Engineer: The target is a DUF2795 domain-containing protein from Mycobacterium.

Target sequence: MTDEEEIELERVLSAISYPCDKAELLRRARADSTDDEVLSRLELLPDRVYEGADEALMFADDSERYQSGDPLT

Starting minibinder: SDELARFIERIAEIFARRAHESDDIRRVAKAMRYALKSYRRGRLGKALRGLRIVRRRIENYPDLRSFRGNLPDLREIARLIREEMRRQ

Folding the sequences together gives this model.
Amino acid sequence: MTDEEEIELERVLSAISYPCDKAELLRRARADSTDDEVLSRLELLPDRVYEGADEALMFADDSERYQSGDPLT
Amino acid sequence: SDELARFIERIAEIFARRAHESDDIRRVAKAMRYALKSYRRGRLGKALRGLRIVRRRIENYPDLRSFRGNLPDLREIARLIREEMRRQ
Repeated sequence: MTDEEEIELERVLSAISYPCDKAELLRRARADSTDDEVLSRLELLPDRVYEGADEALMFADDSERYQSGDPLT
Repeated sequence: SDELARFIERIAEIFARRAHESDDIRRVAKAMRYALKSYRRGRLGKALRGLRIVRRRIENYPDLRSFRGNLPDLREIARLIREEMRRQ
């Protein structure tokens, strides 16, 4: 993830009202004219309710793909 | 510093040992591991993010009440990381 991508990700996720599930998070990101690379990263997020920007950012920053059986997912 | 990294690691192990007990503990263990990894990589802001997640979940989730005794150490780790950031 590039520094520019990380800055954009933080801006987008910090502007969201939480709690927020993945589908709503993506809808709000798309409405905010977010870069396609950032949207692609958000689409890889686990399907769960995010309790705050810190949690969403942690999952987005963890660049490894989520697979069944991954520890601490 | 190595001392701080070992401190973070000790606290992360407390949660990791019990991560199998519940999904709430597993999530705190993940955030603590993220804080440790981030600290070791020199990403002090990200380490603080992990610690904020841990503290907030312990404070807000009743089934994590048994970990409230760990809050003073978590606050001290965060204080030390913030002090390190100011020296950069």

Analyst: All structures here are computed, and every verdict on binding is a prediction drawn from a modeled interface, not a measurement.

Engineer: What does K30V+K46R+R49S+R57K do to the starting binder?

Analyst: It underperforms in silico by a wide margin, with no reliable placement on the target. In the start, our reference, these binder residues all form salt bridges: K30 to target D62, K46 to E6 and D61, R49 to E10 and D54, and R57 to E55. Valine and serine remove charge, but their effects cannot be separated from the other replacements.

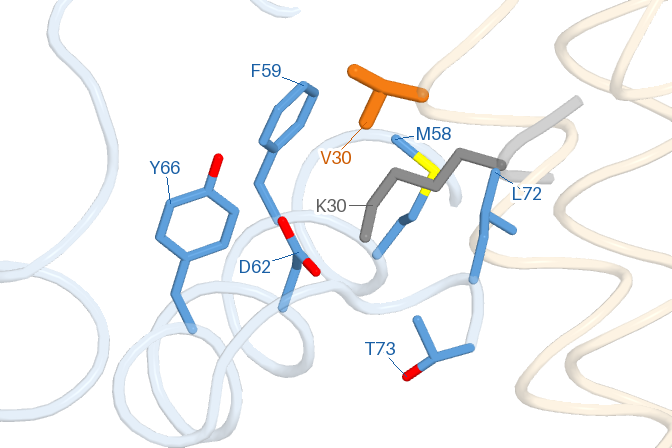
K30V near target M58, F59 and D62, with the old side chain gray, the new one orange and target residues blue. These views use one predicted model apiece and draw its polar contacts as dashes; the description keeps to bonds found in a majority of the models.

Engineer: And R49N alone?

Analyst: It is predicted to impair binding severely, leaving no dependable pose. Binder R49, on helix 3, pairs with target E10 and D54 and lies against L57. Short, neutral asparagine probably cannot span that acidic patch.

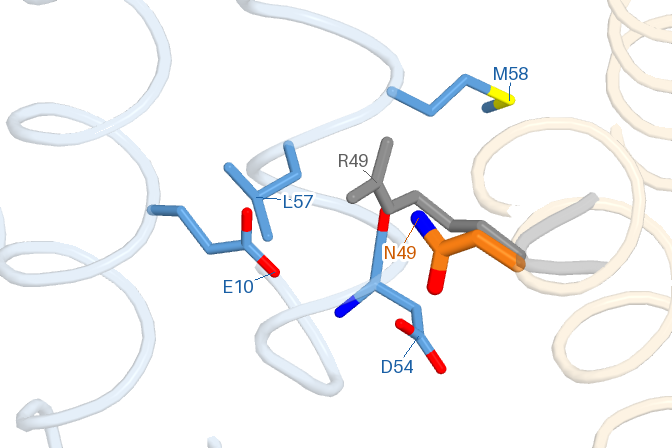
R49N near target E10, D54 and L57.

Engineer: How does K30E+A31E+R43K+R52E fare?

Analyst: It underperforms badly in silico, and its placement is uncertain. Binder K30 and R52 pair with target D62 and D54, so reversing their charges plausibly brings repulsion. The variant also puts an acid beside target M58 and alters the binder's loop partner for target E6, so no single cause stands out.

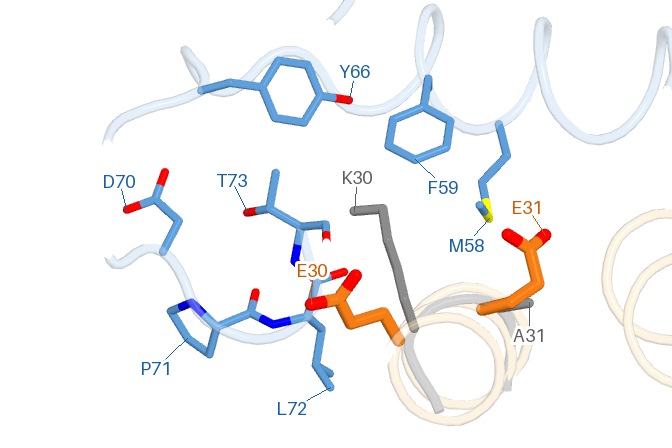
K30E and A31E near target M58 and F59.

Engineer: What about K46M+R49Q+R52E+Y61L?

Analyst: A large impairment of binding is predicted, without a trustworthy pose. Helix 3 gives up positive charges that meet target E6, E10, D54 and D61, a likely cost. The binder's Y61 only grazes target E51 in the reference.

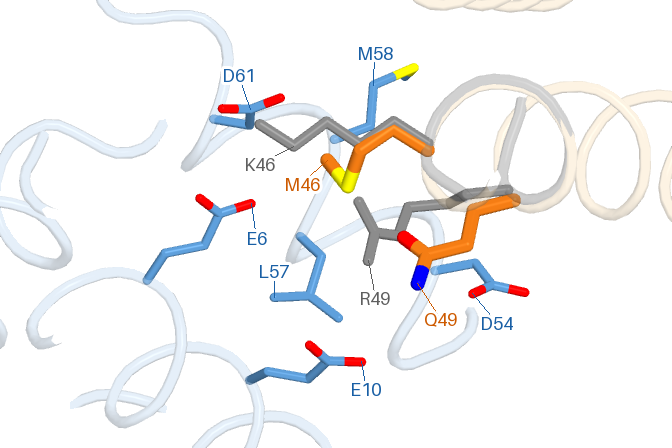
R49Q and K46M near target E6, E10, D54 and D61.

Engineer: And A31Q+Y34F+I53K+R57N?

Analyst: This variant underperforms heavily in silico and finds no convincing position. Phenylalanine lacks the hydroxyl with which binder Y34 can hydrogen-bond to target D61, and asparagine cannot keep the salt bridge to target E55. Binder positions 31 and 53 also turn polar beside the target's hydrophobic M58. Any of these could contribute.

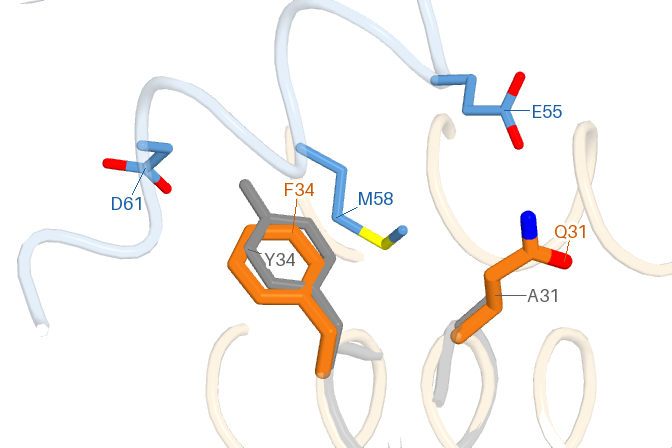
Y34F and A31Q near target E55, M58 and D61.

Engineer: What happens with K30N+Y34F+K46L+R56S?

Analyst: It is predicted to impair binding greatly, and the complex is unresolved. The replacements remove binder groups that pair with target D62, D61, E6 and D54. Losing charge and a hydrogen-bond donor against so acidic a surface may explain it.

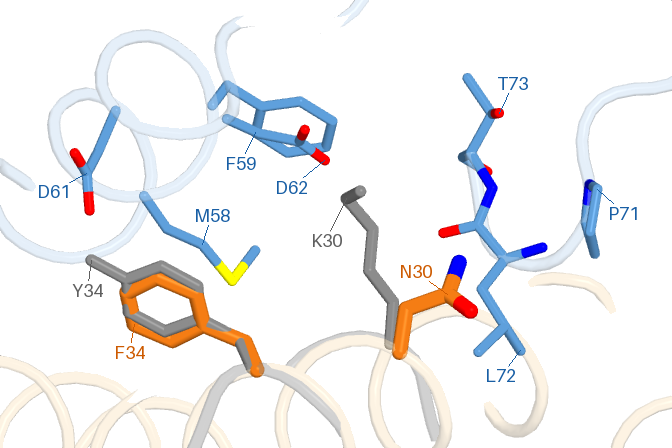
Y34F and K30N near target M58, D61 and D62.

Engineer: How about R17A+S38N+N60R+Y61H?

Analyst: It outperforms the start in silico and becomes the reference, with all four replacements carried forward. Binder H61, in a loop, hydrogen-bonds to target E51, which tyrosine only brushed, and binder R57 gains a salt bridge to the same glutamate. The new R60 and N38 lightly touch target E51 and D61 respectively, while position 17 makes no lasting contact before or after. Better engagement of E51 is a plausible reason, though no replacement is isolated.

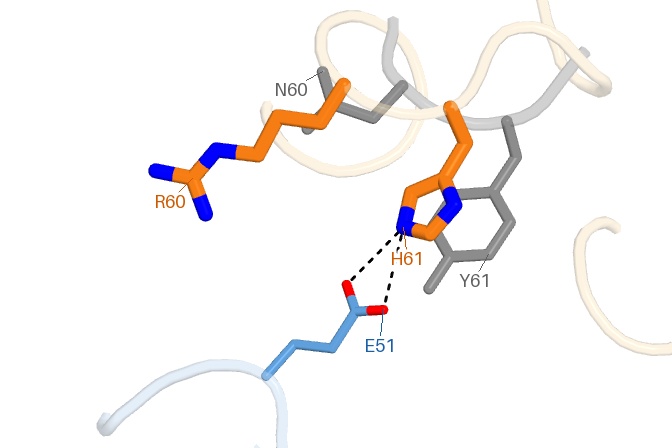
Y61H and N60R near target E51.

Engineer: What does A31L+R49Y+I53T+R56K give?

Analyst: It underperforms sharply in silico and docks differently. Binder L31 now rests on target I7 and Y49 on target R11, while T53 and K56 hold no steady contact. The old R49 salt bridges and I53 packing against target D54, E55 and M58 are gone, and the new contacts apparently do not compensate.

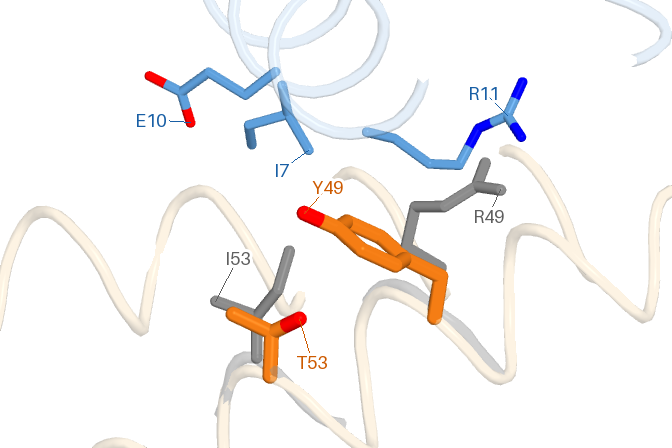
R49Y and I53T near target I7, E10 and R11.

Engineer: And A31I alone?

Analyst: Predicted binding is severely impaired, with no credible pose. Binder A31, on helix 2, just reaches target M58. A bulky, branched side chain probably does not fit there, even though it is hydrophobic.

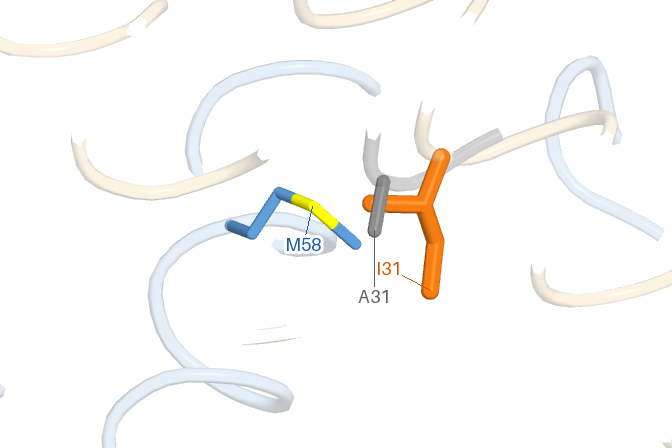
A31I near target M58.

Engineer: What about R27K+R33S+R57M+H61Y?

Analyst: The variant underperforms the reference in silico. Binder K27 gains a salt bridge to target E55 but remains near the like-charged target R48, and position 33 has no stable contact either way. Methionine at 57 loses the salt bridges to target E51 and E55, and tyrosine at 61 loses the hydrogen bond to E51. Those losses seem to outweigh the gain.

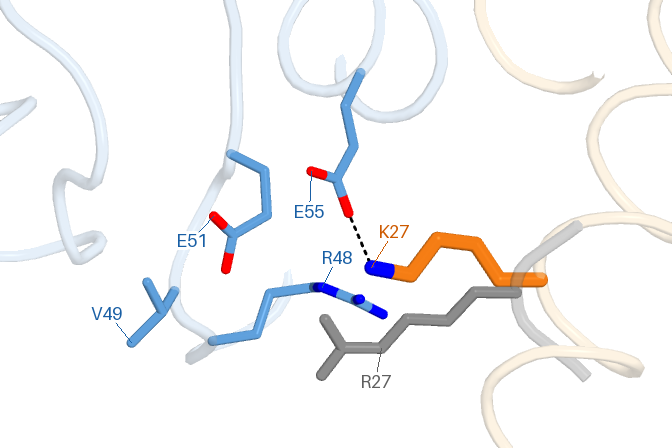
R27K near target R48, E51 and E55.

Engineer: How does R27V do?

Analyst: It is predicted to improve binding and is kept in the new reference. Binder R27, on helix 2, puts a positive charge close to target R48. Valine likely relieves that repulsion while lightly touching target R48, M58 and F59. Binder R57 also settles against target E51, although binder K46 stops packing against target D61.

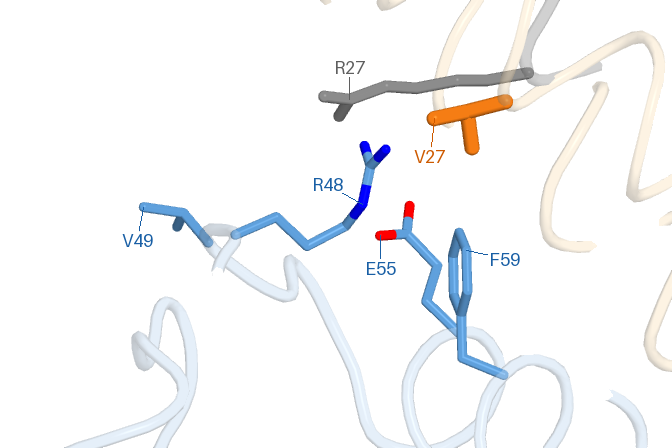
R27V near target R48, E55 and F59.

Engineer: And L64V?

Analyst: It underperforms in silico. Neither side chain at this binder loop position makes steady contact with the target, yet binder R49 loses its salt bridges to target E10 and D54. The effect appears indirect, and the contacts do not reveal how it arises.

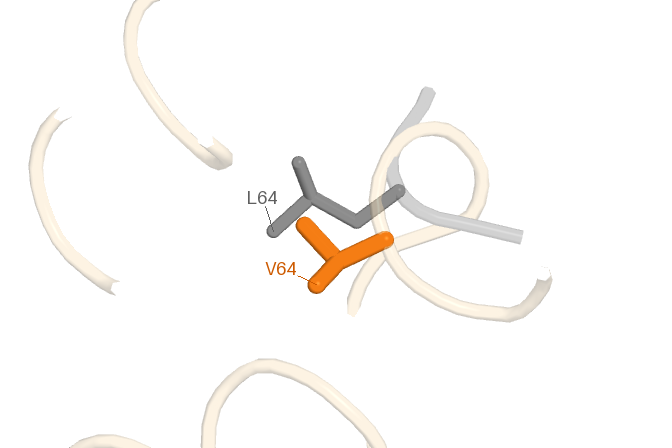
L64V, with no target residue close enough to be drawn.

Engineer: What comes of R57Y?

Analyst: The prediction is impaired binding. Tyrosine hydrogen-bonds to target R48 and E55 and lies against E51 and E55, but gives up arginine's salt bridges to those acids. Binder R49 also loses its salt bridges, and H61 its packing against target E51. Neutral contacts seem a poor substitute for charge here.

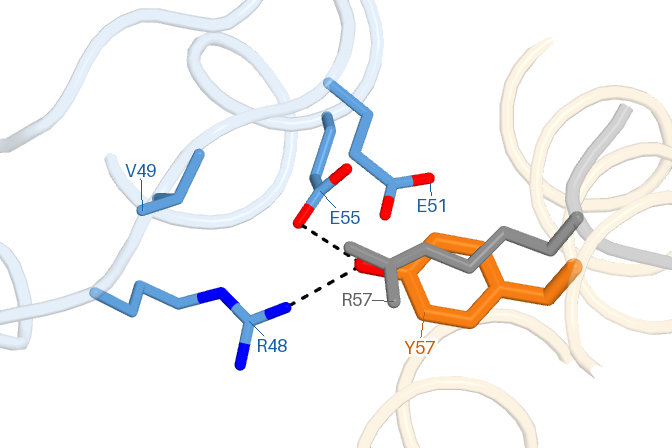
R57Y near target R48, E51 and E55.

Engineer: And D23E+Y34F+R49L+R57K?

Analyst: It underperforms in silico, though it still docks. Binder E23 keeps the salt bridge to target R48, and K57 keeps those to E51 and E55 while coming near R48's positive charge. Binder F34 loses the hydrogen bond to target D61, and L49 rests on target D54 without any charge pairing. A new salt bridge from binder K37 to target D61 is apparently not enough. The pose can therefore survive without R49, at least in this combination.

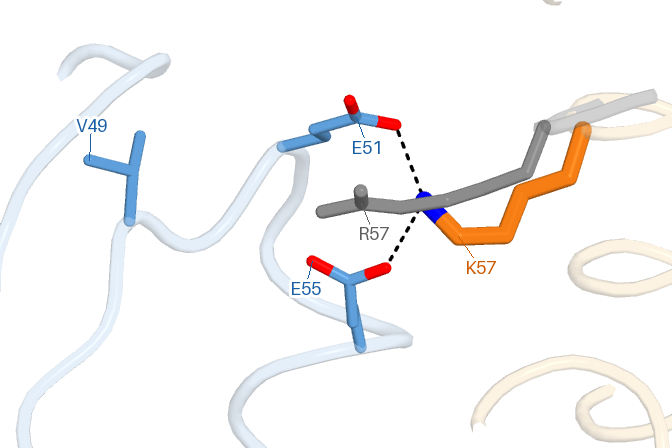
R57K near target V49, E51 and E55.

Engineer: What does I53L do?

Analyst: Leucine is predicted to impair binding. Binder I53 nestles against target D54, E55 and M58, whereas leucine keeps only E55 and M58, and binder H61 loses its packing against target E51. The side chains are the same size, so shape probably matters.

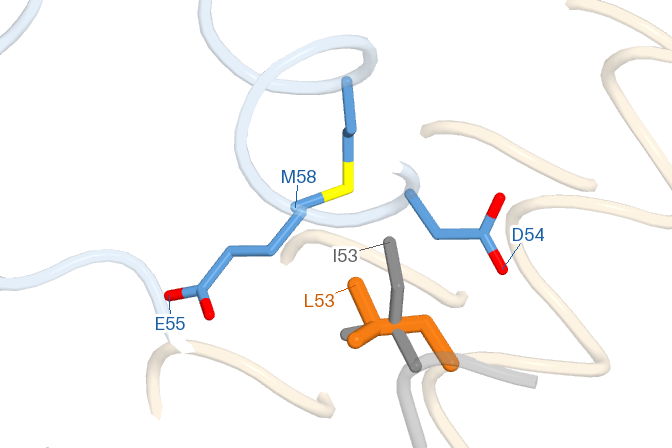
I53L near target D54, E55 and M58.

Engineer: And I53G?

Analyst: It underperforms by a large margin in silico, and the binder shifts. Position 53 loses steady contact, binder Y34 moves its hydrogen bond from target D61 to E6, and binder K37 switches from target D62 to D61, which binder K46 releases. Isoleucine likely holds the helices in register on the target, and glycine may also weaken helix 3.

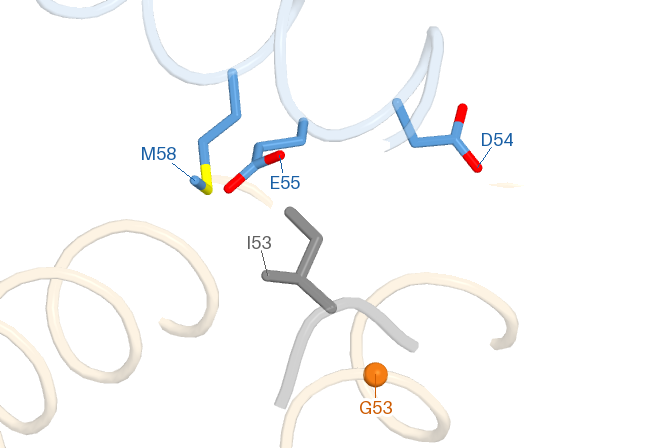
I53G near target D54, E55 and M58.

Engineer: How about D23L+K46R+R49F+R57K?

Analyst: It is predicted to impair binding drastically, and no pose is reliable. Binder positions 46 and 57 stay positive, but leucine cannot pair with target R48, nor phenylalanine with target E10 and D54. Those losses are likely contributors.

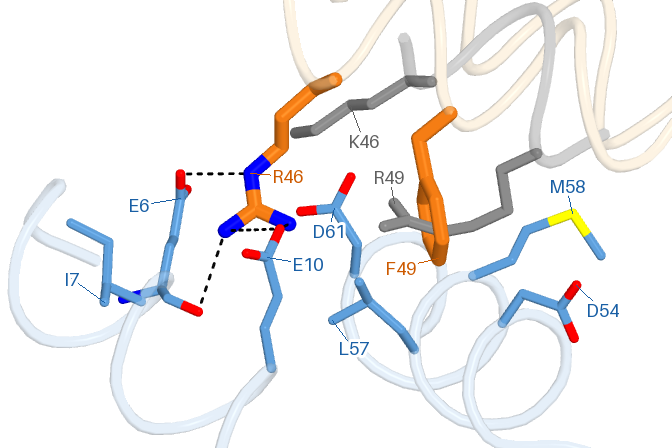
R49F and K46R near target E6, E10, D54 and D61.

Engineer: And R26L+R49F+I53E+R56K?

Analyst: This variant greatly underperforms in silico, with its placement undetermined. Removing binder R26 might ease repulsion with target R48, and K56 keeps its charge. However, the R49 salt bridges are forfeited, and E53 would put an acid beside target D54 and E55.

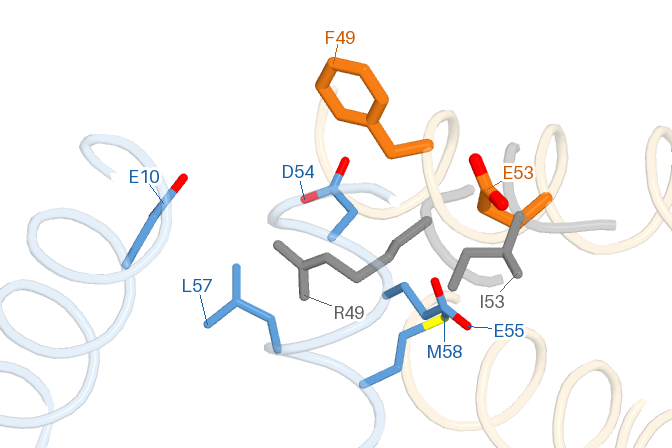
R49F and I53E near target E10, D54, E55 and M58.

Engineer: Which design is best overall?

Analyst: The one carrying R17A+R27V+S38N+N60R+Y61H. It far outperforms the start in silico, and its interface is confidently modeled.

Final sequence: SDELARFIERIAEIFAARAHESDDIRVVAKAMRYALKNYRRGRLGKALRGLRIVRRRIERHPDLRSFRGNLPDLREIARLIREEMRRQ

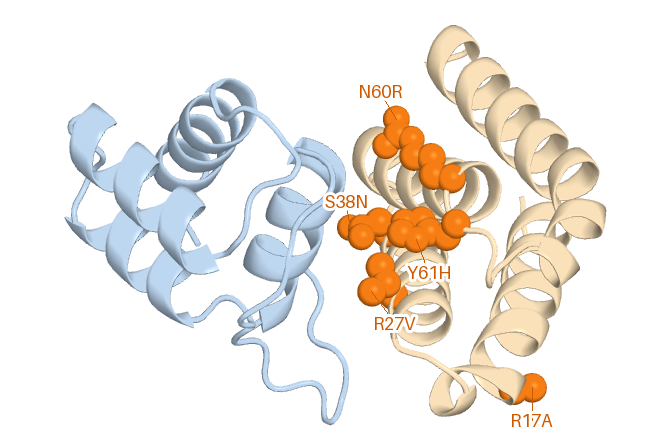
The whole final complex, with the target pale blue, the binder pale orange and side chains that differ from the start as orange spheres.

Engineer: What does this target want from a binder?

Analyst: The predictions favor positive side chains around a closely fitted hydrophobic center. Binder R49 pairs with target E10 and D54, and R57 with target E51 and E55. With less direct evidence, they favor binder K46 facing target E6 and D61, K30 and K37 facing D62, R52 and R56 facing D54, and hydrogen bonds from Y34 to target D61 and H61 to target E51.

Against target M58, they favor a small alanine at binder position 31 and isoleucine at 53. Near target R48, valine at 27 is preferred to arginine, and binder D23 supplies an opposite charge. They disfavor acids facing the target's acids, neutral residues at 49 or 57, bulk at 31, a reshaped or missing side chain at 53, and shortening binder L64, even though it makes no steady contact with the target.